Researcher: The target is 50S ribosomal protein L29 from a Micrarchaeota archaeon: MAVIKKNELKEMSAKAAQAKIADLEKAILELHGEGKREKVKPLRRTIAKLKTHIGQVMASTGEKPKV

The starting antibody Fv, numbered sequentially along each chain, is: VH: QVQLQQPGAELVKPGASVKLSCKASGYTFTDYIMHWVKQRPGRGLEWIGRINGGNGDTKYNEKFKSKATLTVDKPSSTAYMQLSSLTSEDSAVYYCARGYDESESAFVYWGQGTTLTVSS VL: QAVVTQESALTTSPGETVTLTCRSSTGAITENHIVNWVQEKPDHLFTGLIGGISTRAPGVPARFSGSLIGDKAALTITGAQTEDEAIYFCALLYNYRWVFGGGTKLTVL

Computed backbone of the complex, before any changes:
């Protein structure tokens, strides 16, 4: 599973981050189906970083982040 | 229709401070981010910073952190930028700008700009 | 710290297609980036043209389009008109901060 590099995140659009979250959620489902639940935590941490990033990108463009 | 109204000109002396205004109309001010941009002849555009019209949260270009202070007055739908310790390098046209919904934009609607002249 | 580079000047004629480019010092600009395009006409008349890579702002004529060409963002004017003579800036969002390019002066003769 891919880990998001800090520099890549700094340039990433909100739309790209949302797409990446969807990919990671699918990967979590696959890990559960393969009995690899111990590998889920890093993916969940990455999702949390992406969600925070989306808020920051929206605050940097034309409208305030939605609650 | 979105309108951003700025005074046309300000004349100030070196060492003073000035507070530039941007009065918004035609939209819900507290729902949007306001950006500030500096333009000097032959030097293009520089992004100064932005402020959330609802909660006053700010982000600055590091170059301007000690020069500019962004604030808002929600009842009057007005954004302000205070520039401190003015020098001739601060002589420029200053704009406020707003993006457009769901377009990943910050600079769609612009004020007409305030021409700041710092002169002894 | 990102540096954004544009052509200093371009000349075109009415009816021709012209493409302006925007390059980042941090690497290739991709569909995962946010780039805005802005037009400055005489007497400090600024109008936003493009948000994201290709999203046209309200009221912007269809002859203006945003895209990626190689590793650069591009603004294409298909069928340039004399009123398109202006200075065009791109801006890139990097680390939640905007960086403007130097601007391209477009002359339409």
């Amino acid at each position: 599973m891919a880990v998001i590099k800090k520099n890549e995140l700094k340039e990433m659009s909100a739309k790209a981050a949302q797409a990446k979250i969807a990919d990671l959620e699918k990967a979590i489902l696959e890990l559960h189906g393969e009995g690899k639940r111990e590998k889920v935590k890093p993916l969940r941490r990455t999702i949390a970083k992406l969600k925070t990033h989306i808020g920051q990108v929206m605050a940097s463009t034309g409208e305030k982040p939605k609650v | 229709q979105v309108q951003l109204q700025q005074p046309g000109a300000e004349l100030v002396k070196p060492g003073a401070s000035v507070k530039l205004s941007c009065k918004a109309s035609g939209y819900t001010f507290t729902d949007y981010i306001m950006h500030w941009v500096k333009q000097r002849p032959g030097r293009g555009l520089e992004w100064i910073g932005r402020i959330n019209g609802g909660n006053g949260d700010t982000k600055y270009n590091e170059k301007f952190k000690s020069k500019a202070t962004l604030t808002v007055d929600k009842p009057s739908s007005t954004a302000y930028m205070q520039l401190s310790s003015l020098t001739s390098e601060d002589s420029a046209v200053y704009y406020c700008a707003r993006g457009y919904d769901e377009s990943e934009s910050a600079f769609v609607y612009w004020g007409q700009g305030t021409t700041l002249t710092v002169s002894s | 710290q990102a540096v954004v580079t544009q052509e200093s000047a371009l000349t075109t004629s009415p009816g021709e297609t012209v493409t302006l480019t925007c390059r980042s010092s941090t690497g290739a600009i991709t569909e995962n980036h946010i780039v805005n395009w802005v037009q400055e006409k005489p007497d400090h008349l600024f109008t936003g043209l493009i948000g994201g890579i290709s999203t046209r702002a309200p009221g912007v004529p269809a002859r203006f389009s945003g895209s990626l060409i190689g590793d650069k963002a591009a603004l294409t004017i298909t069928g340039a008109q004399t009123e398109d003579e202006a200075i065009y800036f791109c801006a890139l969002l990097y680390n939640y901060r905007w960086v403007f390019g130097g601007g391209t002066k477009l002359t339409v003769l």

All structures and effects here are computed, not measured by experiment.

Which way does VL Ile34Val, in CDR-L1, move binding?

Modeller: Neither way, by prediction. Isoleucine rests against target Ser13, and valine keeps that contact, so the extra carbon seems dispensable. The starting sequence remains the working design.

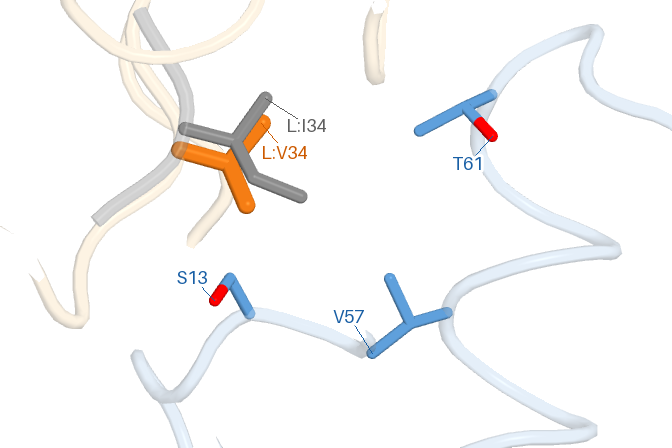
VL Ile34Val near target Ser13, Val57 and Thr61, with the old side chain gray, the new one orange and target residues blue. Only one of the repeated predictions is pictured each time, with dashes for its possible hydrogen bonds; the description keeps to bonds found in a majority of the models.

Researcher: Is VL Tyr96His, in CDR-L3, likely to make the antibody stickier?

Modeller: No, likely far less sticky. Tyrosine hydrogen-bonds to target His53 and lies against His53, Gln56 and Val57 on a helix, while its backbone bonds to Ser60. The mutant has no reliable pose; histidine may be too short and polar to substitute.

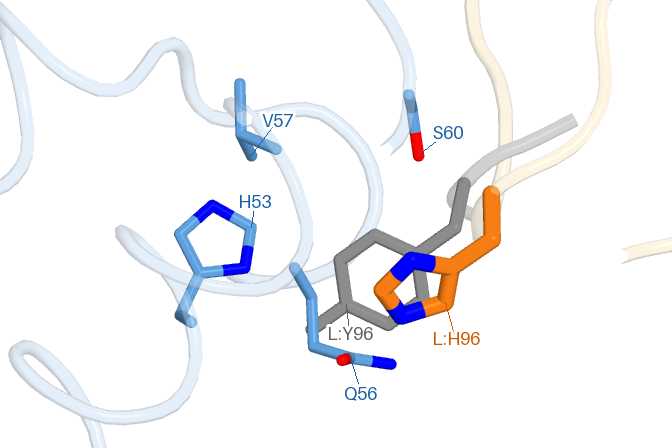
VL Tyr96His overlaid on the earlier pose, with target His53, Gln56, Val57 and Ser60.

Researcher: Will the target be held less tightly after VH Glu102Asp, in CDR-H3?

Modeller: No, about equally tightly in the prediction. Glutamate's backbone hydrogen-bonds to target Glu63, whereas aspartate only grazes that residue. The bond apparently contributes little.

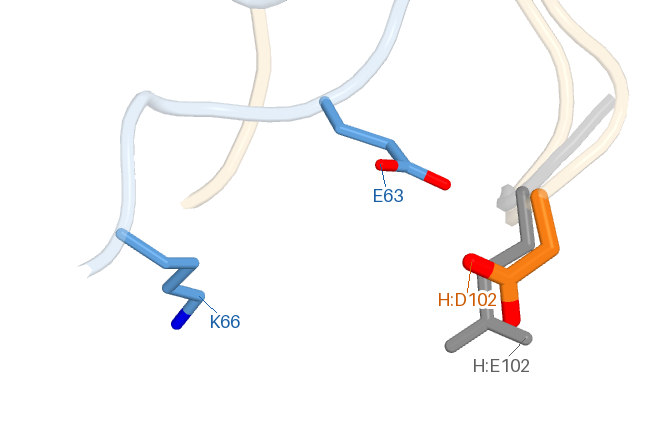
VH Glu102Asp with target Glu63 and Lys66.

Researcher: What does VL Tyr96Trp do to binding?

Modeller: Predicted binding deteriorates sharply, and no dependable pose emerges. Tryptophan is aromatic, but it is broader and lacks the hydroxyl, so it probably cannot reproduce tyrosine's fit against target His53.

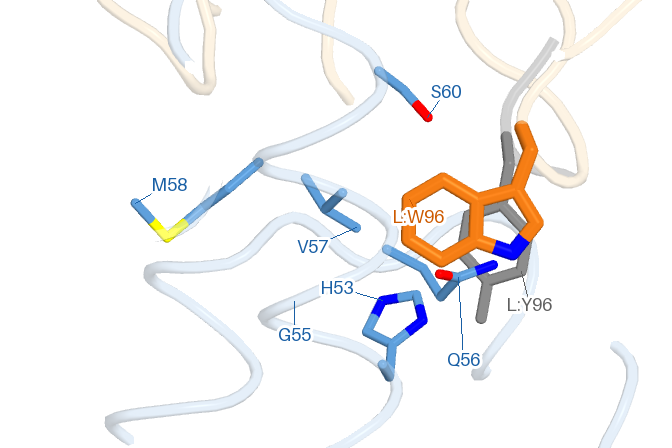
VL Tyr96Trp overlaid on the earlier pose, with target His53, Gly55, Gln56, Val57, Met58 and Ser60.

Researcher: Should VH Asp101Trp, in CDR-H3, make it stickier?

Modeller: Yes, likely stickier, and it becomes the working design. Aspartate puts a negative charge beside target Glu63, while tryptophan lies against Glu63, Lys64 and Pro65. Trading repulsion for packing may help, though neighbours shift too: VH Tyr32 now meets target Lys64, and VH Asp31 loses its salt bridge to it.

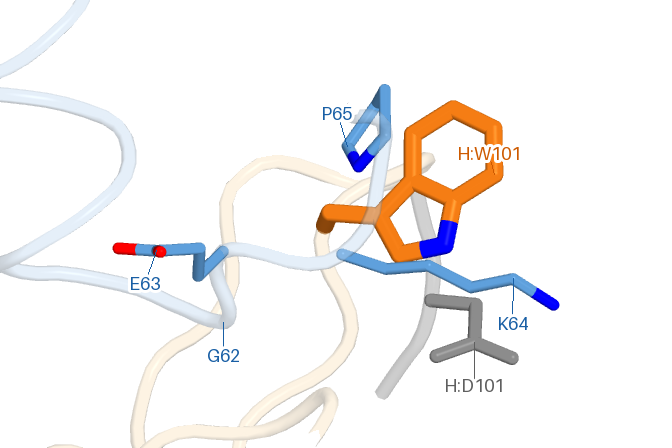
VH Asp101Trp with target Gly62, Glu63, Lys64 and Pro65.

Researcher: Does VH Ser105Phe, in the same loop, loosen the hold?

Modeller: Yes, a looser hold is predicted. Both residues merely brush target Thr61 and Gly62, so the ring adds bulk without finding a partner. VH Tyr32 also leaves target Lys64, but other contacts form, and the cause is unclear.

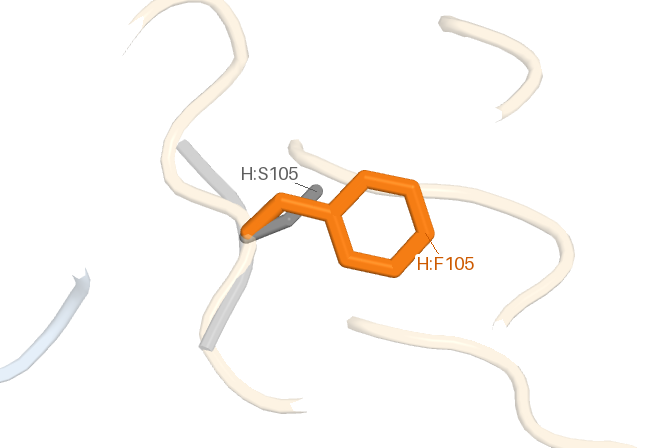
VH Ser105Phe, with no target residue near enough to draw.

Researcher: Which direction does binding take with VL Trp98Ser, in CDR-L3?

Modeller: Steeply downward, by prediction. Tryptophan hydrogen-bonds to the backbone of target Ser60 and presses on Thr61. Serine is presumably too small to do either, and the mutant cannot be placed with confidence.

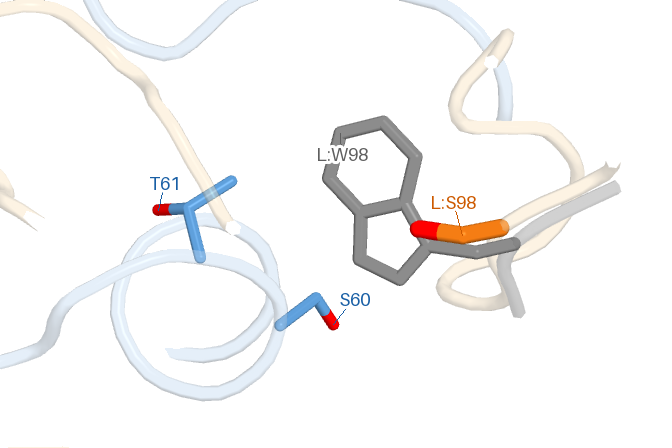
VL Trp98Ser with target Ser60 and Thr61.

Researcher: Is VL Tyr96Ile likely to add stickiness?

Modeller: No, the mutant is likely much less sticky, with no trustworthy pose. Isoleucine is hydrophobic, but offers neither a flat ring to lay against target His53 and Gln56 nor a hydroxyl to bond with His53.

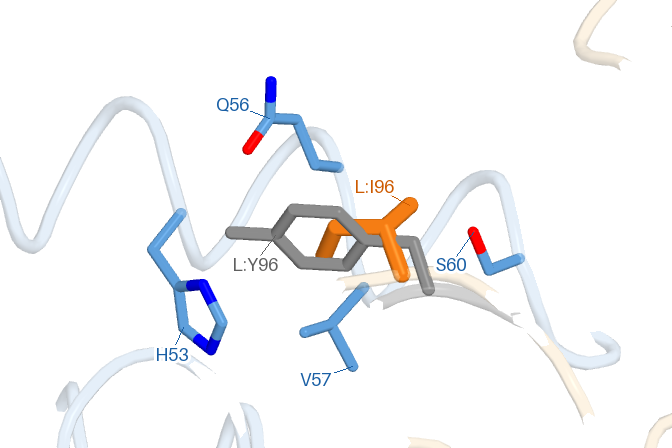
VL Tyr96Ile with target His53, Gln56, Val57 and Ser60.

Researcher: Is the target bound less tightly after VH Gly99Thr, in CDR-H3?

Modeller: Yes, far less tightly in the model. Glycine scarcely meets target Thr61 and Gly62, and threonine presses against both. Meanwhile, VH Asp31 swaps its backbone bond to target Lys64 for a salt bridge, and VH Ile33 loses target Ala59. I infer that the added side chain crowds the target out of position.

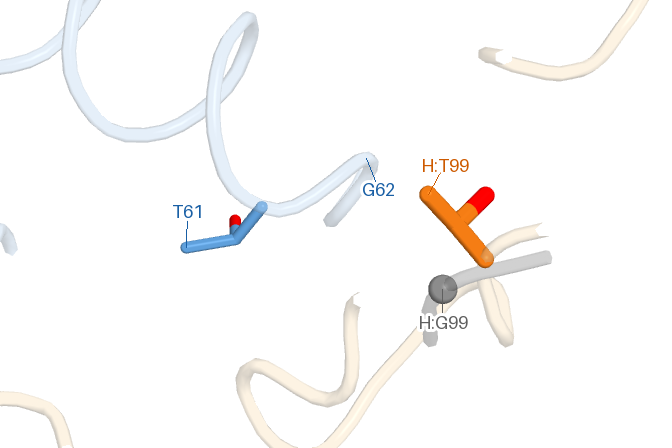
VH Gly99Thr with target Thr61 and Gly62.

Researcher: How does binding respond to VH Ile33Phe, in CDR-H1?

Modeller: It is predicted to deteriorate severely. Isoleucine nestles against target Ala59, Thr61, Gly62 and Glu63, where the helix gives way to a loop. The mutant has no convincing pose, suggesting that the larger, rigid ring does not fit there.

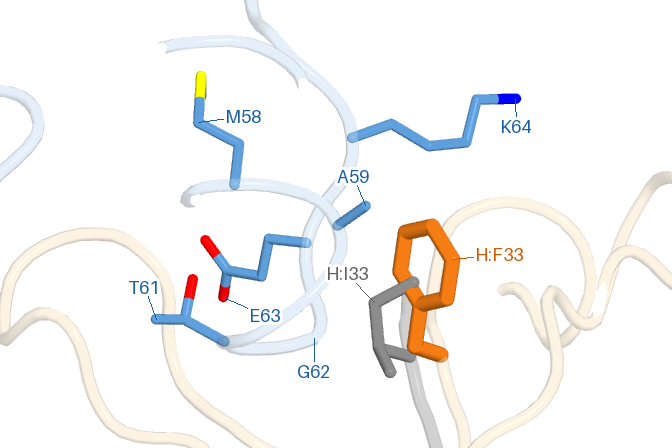
VH Ile33Phe with target Met58, Ala59 and Thr61 through Lys64.

Researcher: Would VL Tyr96Gly make it stickier?

Modeller: No, likely far less sticky, again without a settled pose. Glycine removes the side chain that meets target His53 and Gln56. Taken with histidine, tryptophan and isoleucine, this suggests that the site needs tyrosine's particular shape and hydroxyl.

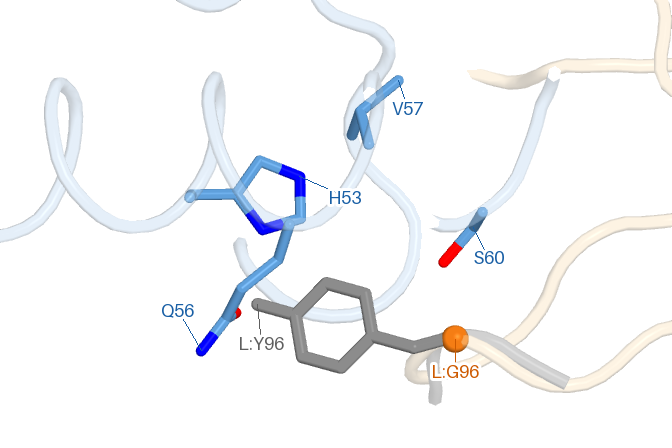
VL Tyr96Gly with target His53, Gln56, Val57 and Ser60.

Researcher: Will VL Leu92Lys, in CDR-L3, weaken the grip?

Modeller: No, a tighter grip is predicted, and the mutation joins the working design. Leucine has no lasting contact with the target, whereas lysine forms a salt bridge with target Glu11. Its long, positive side chain plausibly puts an idle position to use.

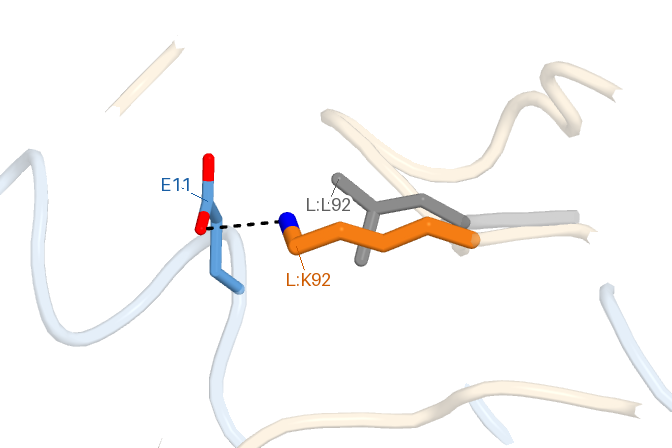
VL Leu92Lys with target Glu11.

Researcher: Which way does binding go with VH Tyr32Arg, in CDR-H1?

Modeller: No clear change is predicted, so the working design stands. Tyrosine leans on target Lys64, while arginine only skims Gly62 and forms no salt bridge with Glu63. The ring's contact seems expendable, or is offset by small gains in VL.

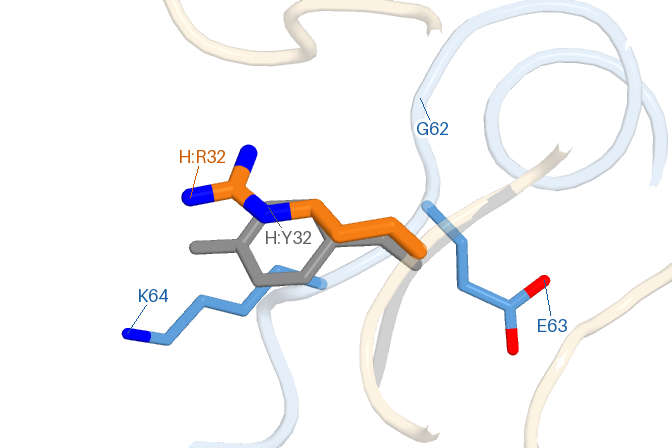
VH Tyr32Arg with target Gly62, Glu63 and Lys64.

Researcher: Is VH Glu104Pro, in CDR-H3, likely to be stickier?

Modeller: No, likely unchanged. Glutamate hydrogen-bonds to the backbone of target Ala14, and proline instead sits against Thr61 and Glu63. VH His35 loses its bond to target Thr61, while VH Trp101 gains a backbone bond to target Lys64. The exchanges appear to cancel, and glutamate stays.

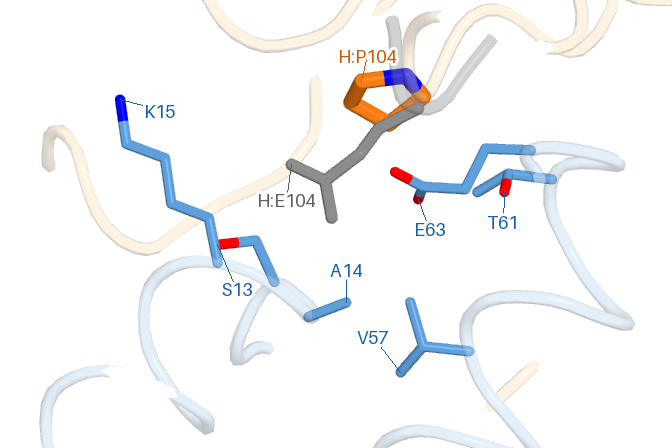
VH Glu104Pro with target Ser13, Ala14, Lys15, Val57, Thr61 and Glu63.

Researcher: Is the target held less tightly after the reversion VH Trp101Asp?

Modeller: No, about as tightly, by prediction. Packing on target Glu63 and Lys64 gives way to like charges side by side, but VH Ser105 regains a backbone bond to target Gly62, and VH Glu104 again touches target Lys15. These may compensate. Tryptophan stays, though its advantage is not evident with VL Lys92 present.

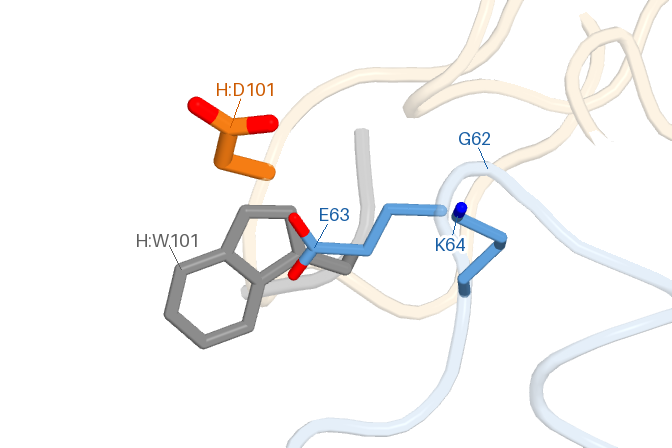
VH Trp101Asp with target Gly62, Glu63 and Lys64.

Researcher: In which direction does VH Ile33Arg shift binding?

Modeller: Strongly downward in the prediction. Of isoleucine's contacts with target Ala59, Thr61 and Gly62, arginine keeps only Ala59, and VH His35 loses its bond to the backbone of target Thr61. As with phenylalanine, a larger side chain seems to spoil a close fit.

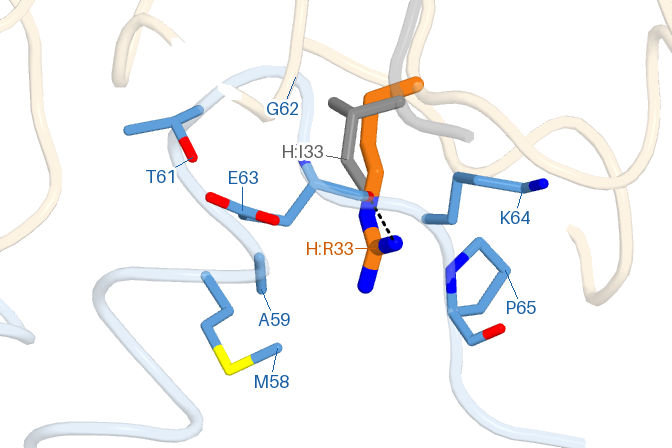
VH Ile33Arg with target Met58, Ala59 and Thr61 through Pro65.

Researcher: Does VL Val35Leu, in CDR-L1, make it stickier?

Modeller: Yes, likely stickier, and it enters the working design. Neither residue touches the target consistently, so any effect is probably indirect. VH Glu104 gains contacts with target Ala14 and Lys15, and VL Tyr94 with target Lys10, while VL His33 loses its hydrogen bond to target Glu11. Leucine may reposition the loops, but the contacts do not establish that.

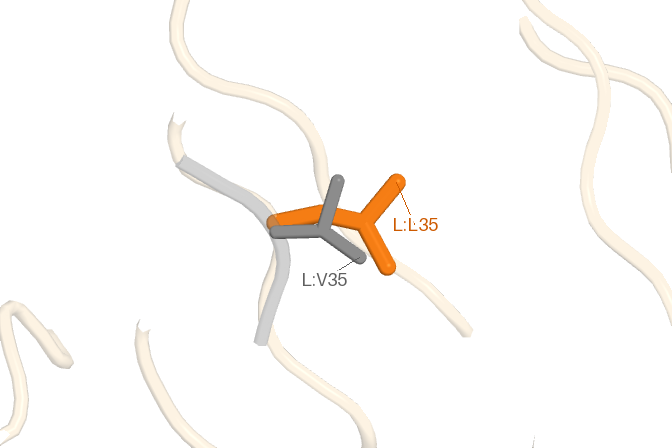
VL Val35Leu, with no target residue close enough to show.

Researcher: Which design is best overall?

Modeller: The one with VH Asp101Trp + VL Leu92Lys + VL Val35Leu. It has a confidently modelled interface and is predicted to bind far better than the start.

Its sequence is: VH: QVQLQQPGAELVKPGASVKLSCKASGYTFTDYIMHWVKQRPGRGLEWIGRINGGNGDTKYNEKFKSKATLTVDKPSSTAYMQLSSLTSEDSAVYYCARGYWESESAFVYWGQGTTLTVSS VL: QAVVTQESALTTSPGETVTLTCRSSTGAITENHILNWVQEKPDHLFTGLIGGISTRAPGVPARFSGSLIGDKAALTITGAQTEDEAIYFCAKLYNYRWVFGGGTKLTVL

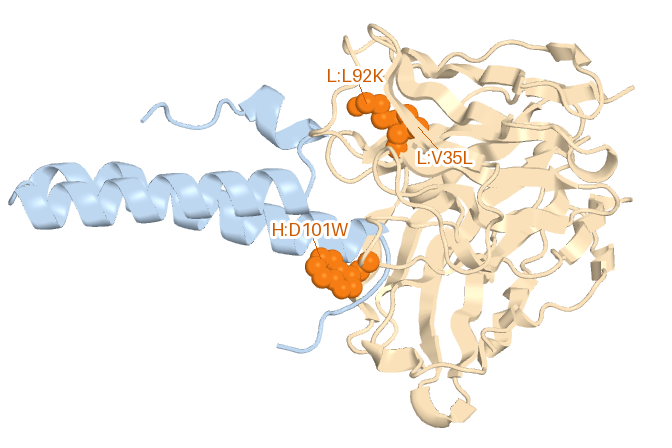
The final complex, with the target pale blue, the antibody pale orange and the changed side chains as orange spheres.

Researcher: What does this target want from a binder?

Modeller: The predictions favor a close fit along the target's stretch from His53 to Lys64. That means tyrosine at VL 96 for target His53 and Gln56, tryptophan at VL 98 for Ser60 and Thr61, compact hydrophobic isoleucine at VH 33, and glycine at VH 99 to leave room. VH Asp31, His35 and Arg50 add hydrogen bonds to the target's backbone.

At a second patch, from target Lys10 to Ala16, they favor a positive side chain at VL 92 to pair with Glu11, while VL Asn32 and Asn95 bond to the backbone of target Ser13 and Lys10. Leucine is preferred at VL 35, away from direct contact, and tryptophan at VH 101 with less certainty.

VH 32, 102 and 104 and VL 34 tolerate the substitutions tried. The changes to avoid are replacing VL Tyr96, shrinking VL Trp98, and adding bulk at VH 33, 99 or 105.